# Mutating a minibinder against a cyanophycin synthetase family protein

The surface this binder covers runs from an exposed strand edge across to a neighbouring helix, with hydrophobic side chains between them and charged ones around the rim. It belongs to a cyanophycin synthetase family protein from an unclassified Adlercreutzia, possibly a single domain of it.

Target: MTRASGEHLPLRVIRVAVHPGRMICDVQVRKGVSRYASAEIMGAVLEKRPALRHHACINDVGPRFADVMMGTSIPHVLEHVIIDIQVQDALQSAFQSVSHPSAQARKHAPLFVGTTEWISEDAGTARVEFSFIDDIQAMKALRQALDLLNEILKS

Starting binder, 66 residues: MAAGRYILIERDPSSPDWRGRVRLRVLLGDFEIEIEITRRQLERWRRYLEAAGVPSVEAAREVVDR

Predicted complex (target, then binder):
Amino acid sequence: MTRASGEHLPLRVIRVAVHPGRMICDVQVRKGVSRYASAEIMGAVLEKRPALRHHACINDVGPRFADVMMGTSIPHVLEHVIIDIQVQDALQSAFQSVSHPSAQARKHAPLFVGTTEWISEDAGTARVEFSFIDDIQAMKALRQALDLLNEILKS
Amino acid sequence: MAAGRYILIERDPSSPDWRGRVRLRVLLGDFEIEIEITRRQLERWRRYLEAAGVPSVEAAREVVDR
């Protein structure tokens, strides 16, 4: 029945190295799957993760992910989805746990950063790195991001 | 239905930072992923994997370095 584990998925994370505050992921885009986000793909992503529009992003066009998100690489979209999940979870947790705001409650949410680069664009291999506060929550964020993108890329 | 499993690999001569780190090769349905952590993180990650649907532990130990 199943031929090989995970090989049919459009986007796979093959390896994750967990370092203090940072995960380094080897990512594989399956042959035949678009390496870059079309307007249709990005629109579907934004329907689920609208805050991506406001992410900071170092790029050649402007200061935000929105400046390049149309046509950016799929691994780059993955990076930002992982970051968004972590940011939103952190904000939700901070809101839920504060019953009595104080001067210290005015401190900003944690900053999450990441980078993406092709190892081999032809082979579809990329390296996605991102920061985290809690390694288990970061792994959950990675899994959620993969599930979202694979659902979109299959349709 | 089928529970996942992982293989613990405690030494990898090809790893540039093999001391104090281990690899977990996780097999869960259609997913196979390799996770590299420190030995100190192992019990925490075992508990996470159990809760995430990898309740069975199959360990293969190649070499324990001193």

All structures and binding outcomes here are computed, and none has been measured. Each mutant is made from, and compared with, the best design so far, called the reference.

## Mutant 1

If we introduce E32T/I33P/A52L, does predicted binding go down?

Result: No, it rises sharply, and this becomes the reference. In the binder's loop, Thr32 hydrogen-bonds to target Arg12, while Pro33 keeps isoleucine's contact with target Val13. On the binder's helix, Leu52 lies against target Arg143, which alanine only grazed. Binder Phe31 also gains contact with target Val13 and Arg143, and binder Asp30 with target Leu9. A stiffer loop and fuller packing may both help, but their shares cannot be separated.

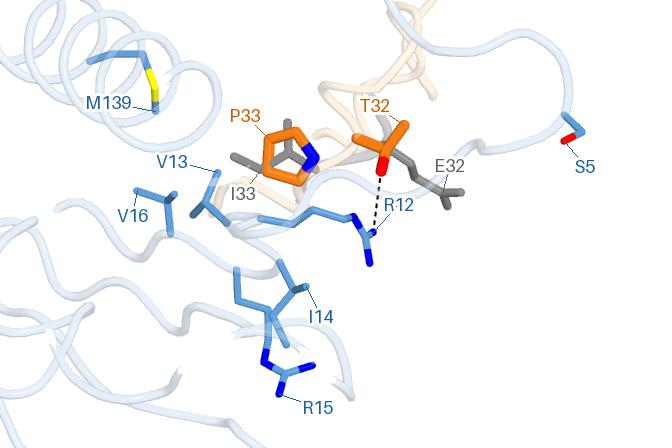
I33P and E32T near target Arg12 and Val13, with old side chains gray, new ones orange and target residues blue. Throughout, dashed lines are the polar contacts of just the one model drawn; some don't hold up in repeat predictions, and the text doesn't count them.

## Mutant 2

Does L28A/E36M weaken or strengthen the modelled association?

Result: It weakens it greatly, leaving no reliable bound arrangement. Binder Leu28, in the loop, only brushed target Arg143. Binder Glu36 paired its backbone with target Val16 and Val18 and touched Ala17. Methionine could keep that pairing, so lost charge or lost leucine bulk may matter instead.

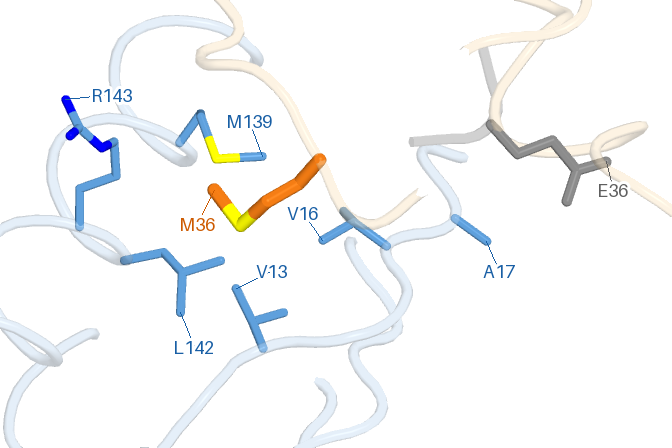
E36M laid onto the reference pose, near target Val16 and Ala17.

## Mutant 3

Is the predicted effect of Y48E on affinity positive, negative or null?

Result: Strongly negative, and the binder cannot be placed with confidence. Its helix residue Tyr48 covered target Ile136, Met139 and Lys140. Despite the nearby lysine, a smaller, charged glutamate probably suits this largely greasy patch poorly.

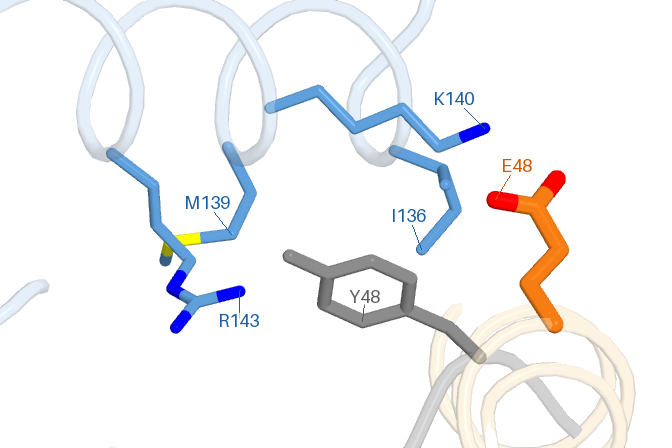
Y48E laid onto the reference pose, beside target Ile136, Met139 and Lys140.

## Mutant 4

Is V54A predicted to bind more strongly?

Result: Yes, it appears to, and it becomes the reference. Neither valine nor alanine at this binder strand position touches the target consistently, so contacts do not explain the gain.

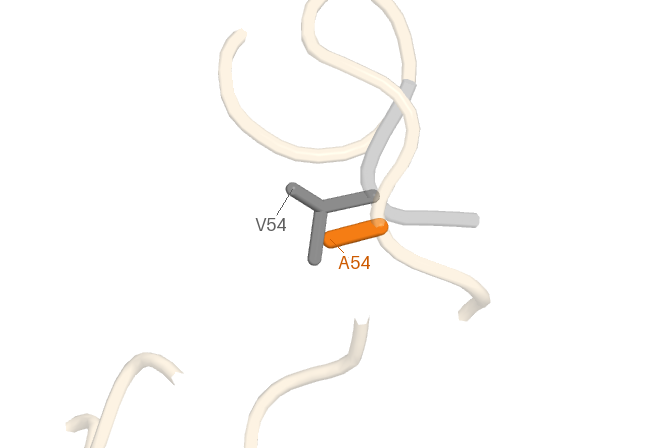
V54A, with no target residue close enough to draw.

## Mutant 5

How does D30E/L52F rate for predicted binding?

Result: Very harmful, most likely. Binder Asp30 lay against target Gly6 and Leu9; the longer glutamate keeps Leu9 and hydrogen-bonds to target His8. Binder Phe52 meets target Arg143, as leucine did. Other contacts appear, but binder Ile35 loses target Val16. The larger side chains may shift the fit unfavourably.

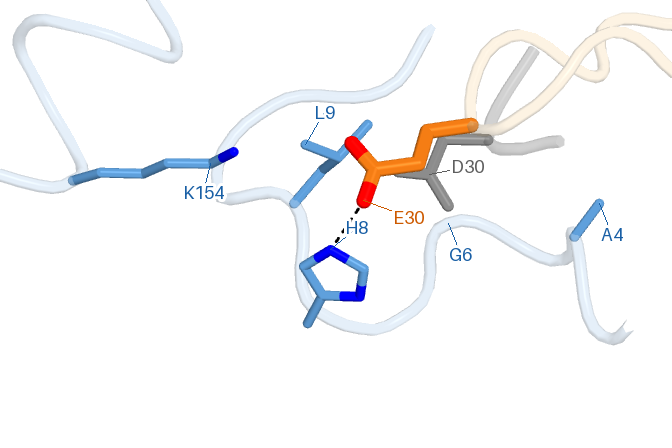
D30E near target Gly6, His8 and Leu9.

## Mutant 6

If I35F/W45L/L52T were made, would modelled binding suffer?

Result: Yes, severely, and no dependable complex emerges. Binder Trp45, on the helix, contacted target Val18, Ile136 and Met139 and hydrogen-bonded to Asp135. Leucine offers less surface and no side-chain donor. Binder Phe35 might also crowd target Val16, and Thr52 might fall short of target Arg143.

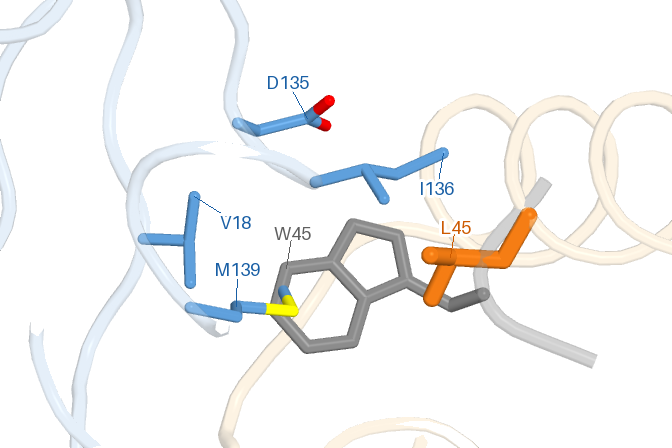
W45L among target Val18, Asp135, Ile136 and Met139.

## Mutant 7

If we introduce R21P/F31G, does predicted binding go down?

Result: Yes, steeply. Binder Arg21 hydrogen-bonded to the backbone of target Val18, which proline cannot do. Binder Phe31 bridged target Val13, Met139 and Arg143, whereas glycine merely skims target Arg12. Binder Leu27 and Leu28 pick up those partners, but binder Glu34 loses its pairing with target Ile14, and binder Leu52 leaves Arg143. The rearrangement seems a poor substitute.

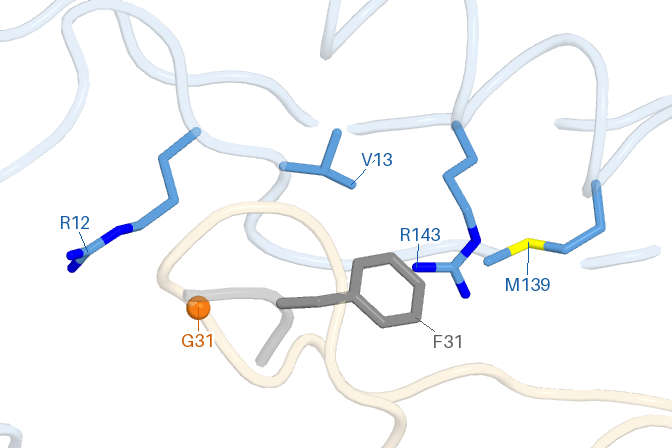
F31G near target Arg12, Val13, Met139 and Arg143.

## Mutant 8

Does A2S/T32E weaken or strengthen the computed association?

Result: Neither, so the reference stays. Binder position 2 makes no lasting target contact either way. Restoring binder Glu32 removes the hydrogen bond to target Arg12, suggesting that this bond contributed little to the gain in Mutant 1.

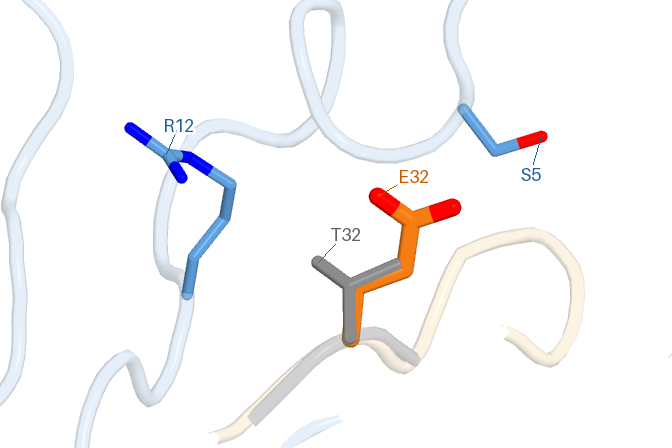
T32E near target Ser5 and Arg12.

## Mutant 9

Is the predicted effect of E34R/Q41N positive, negative or null?

Result: Strongly negative. Binder Arg34 retains the backbone bonds to target Ile14 and Val16, and Asn41, on the binder's helix, still hydrogen-bonds to target Asp135. Only binder Glu36's contact with target Ala17 disappears, which hardly explains the drop. Repulsion between the new arginine and target Arg15 is one possibility.

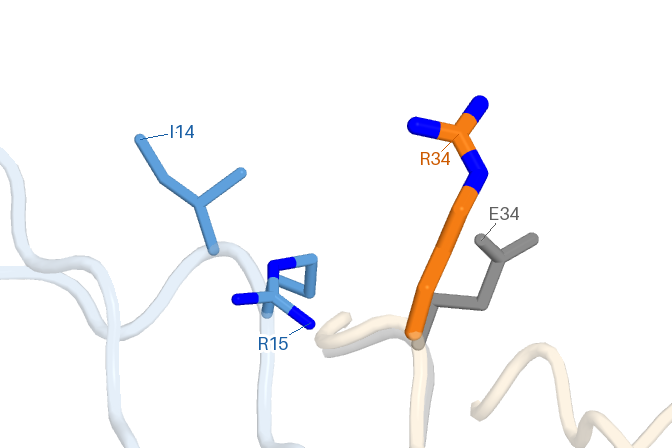
E34R beside target Ile14 and Arg15.

## Mutant 10

Is R21Y/I35M/E36D predicted to bind more strongly?

Result: No, it appears far weaker. Binder Tyr21 bonds to target His19 instead of the Val18 backbone. Binder Met35 keeps target Val16 and adds Met139, while binder Asp36 preserves the strand pairing. However, binder Phe31, Trp45 and Leu52 lose target Val13, Val18 and Arg143, respectively. The new contacts may come at the expense of better ones.

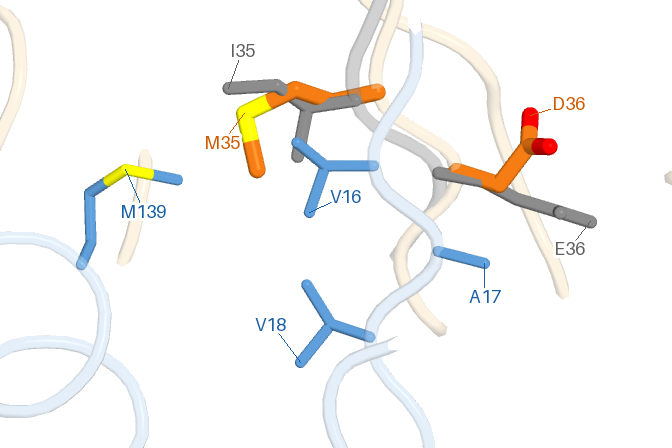
E36D and I35M near target Val16, Ala17, Val18 and Met139.

## Mutant 11

How does G29T/I37L/Q41I rate for predicted binding?

Result: Very harmful, most likely, with no trustworthy docking. Binder Gly29 sat lightly against target Ser5, binder Ile37 touched target Val18, and binder Gln41 bonded to target Asp135. Isoleucine cannot supply that bond, though reduced loop flexibility or the changed shape at position 37 could also be responsible.

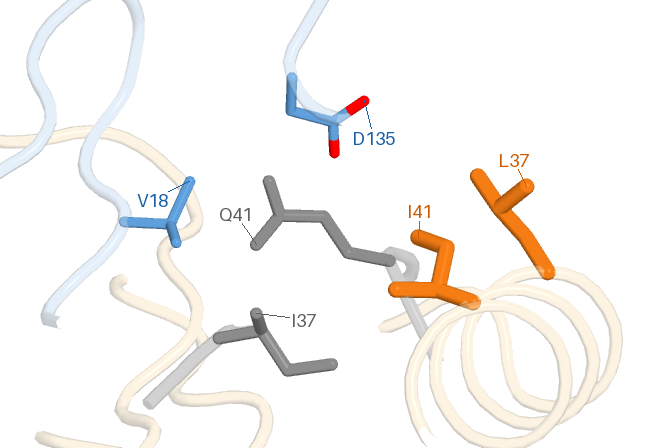
Q41I and I37L beside target Val18 and Asp135.

## Mutant 12

If F31M/W45E were made, would modelled binding suffer?

Result: Yes, badly, and the binder's placement becomes uncertain. Both binder aromatics previously touched target Met139. Methionine lacks Phe31's rigid ring, while glutamate replaces Trp45's hydrogen-bond donor with a charge that would probably repel target Asp135.

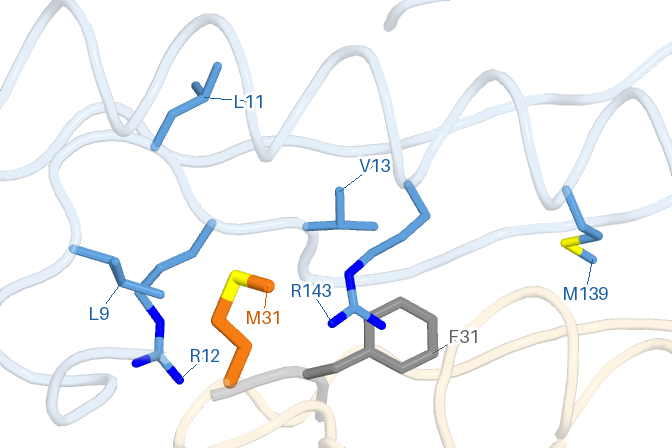
F31M near target Val13, Met139 and Arg143.

## Mutant 13

If we introduce E34A/L52W, does predicted binding go down?

Result: Yes, a long way, and no convincing complex is found. Alanine could keep binder Glu34's backbone bonds to target Ile14 and Val16, but removes a negative charge near target Arg15. Tryptophan may also be too bulky where binder Leu52 met target Arg143.

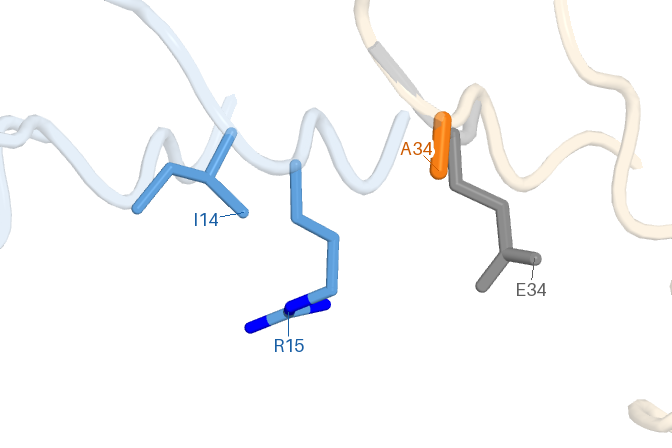
E34A beside target Ile14 and Arg15.

## Mutant 14

Does R23I/P55E weaken or strengthen the predicted association?

Result: It strengthens it, and this becomes the reference. Both positions lie in binder strands, without persistent target contacts before or after. Isoleucine favours strands and glutamate restores a backbone NH that proline lacks, so a steadier fold is a possible explanation.

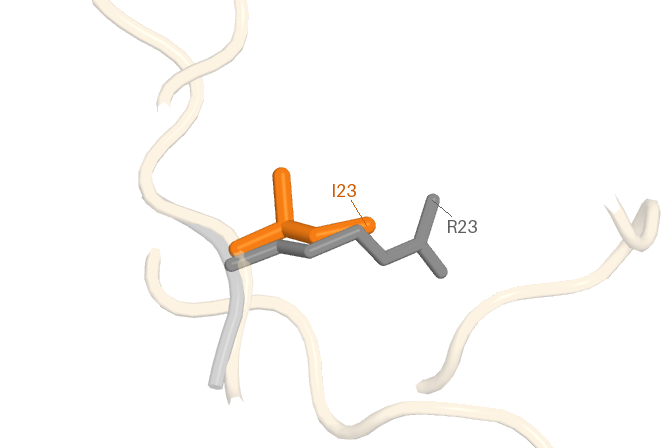
R23I, with no target residue close enough to draw.

## Mutant 15

Is the computed effect of V63A on affinity positive, negative or null?

Result: Essentially null, so it is not kept. This binder loop position stays off the interface with either residue. Binder Asp30 loses contact with target Gly6, apparently at little cost.

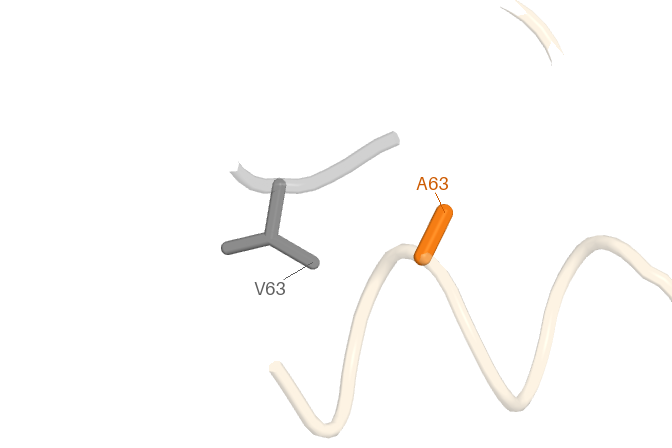
V63A with the old binder laid onto the new pose and no target residue close enough to draw.

## Mutant 16

Is L27E/V63A predicted to bind more strongly?

Result: No, it appears comparable, and the reference stands. Neither binder position holds a regular contact with the target, before or after mutation.

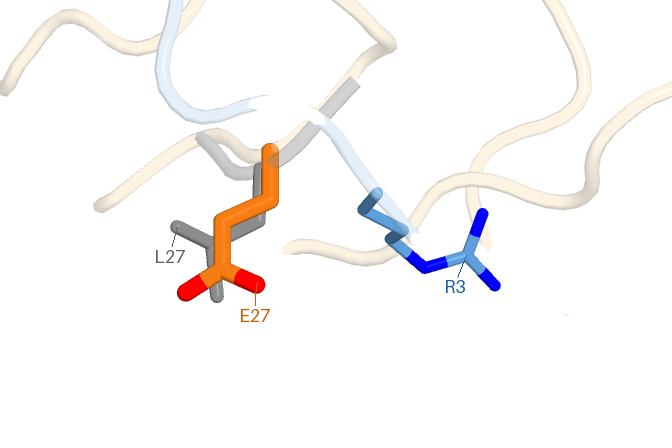
L27E near target Arg3.

## Mutant 17

How does L27E alone rate for predicted binding?

Result: Neutral, most likely, and it is not kept. Neither leucine nor glutamate at this binder strand position engages the target, which probably explains why the charge is tolerated.

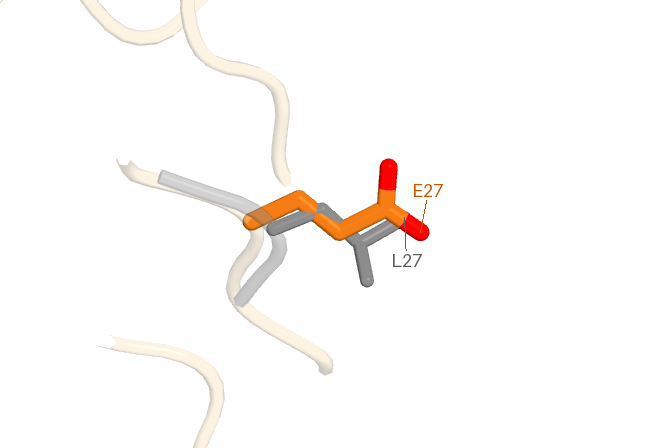
L27E, with no target residue close enough to draw.

## Mutant 18

If I7V were made, would modelled binding suffer?

Result: No, it would hold steady, leaving the reference unchanged. The mutation trims one carbon from the binder's first strand, and neither residue makes sustained target contact.

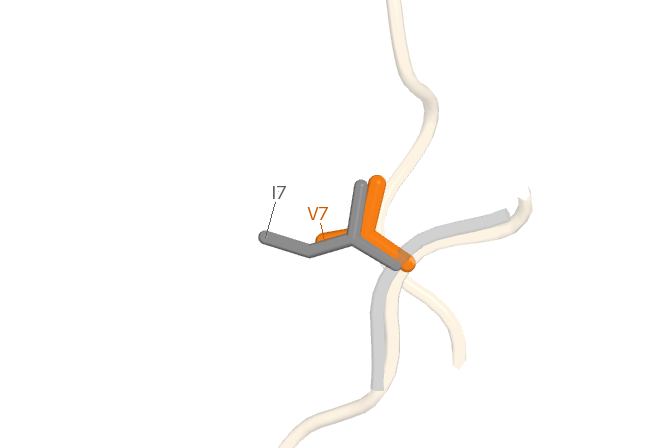
I7V, with no target residue close enough to draw.

## What this target wants

The best design is Mutant 14, carrying R23I/E32T/I33P/A52L/V54A/P55E. It has a confidently modelled interface and is predicted to bind far better than the start.

Final binder: MAAGRYILIERDPSSPDWRGRVILRVLLGDFTPEIEITRRQLERWRRYLEALGAESVEAAREVVDR

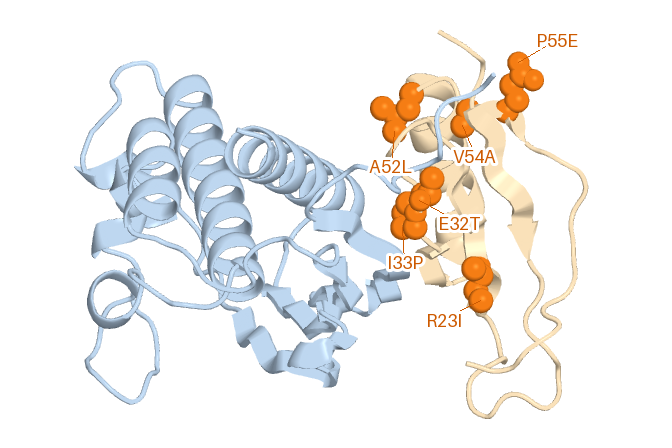
The final complex, target pale blue and binder pale orange, with side chains that differ from the start as orange spheres.

Along the target's strand, the predictions favour backbone pairing of binder Glu34 and Glu36 with target Ile14, Val16 and Val18, ideally keeping both glutamates. The binder's branched hydrophobic residues Ile35 and Ile37 cover target Val16 and Val18, its Arg21 bonds to the target backbone, and its Pro33 rests against target Val13.

Across the target's helix, they favour aromatic binder residues Phe31, Trp45 and Tyr48 around target Met139, and a medium-sized hydrophobic residue, binder Leu52, against target Arg143. Binder Gln41 and Trp45 donate hydrogen bonds to target Asp135, while binder Arg44 forms salt bridges with target Asp134 and Asp135.

The predictions argue against shrinking or charging those aromatics, placing a large ring at binder position 52, or putting a positive charge beside target Arg15. Of these warnings, only Y48E was tested alone. Binder positions 2, 7, 27, 32 and 63 tolerate the mutations tried, and changes away from the interface can still improve predicted binding.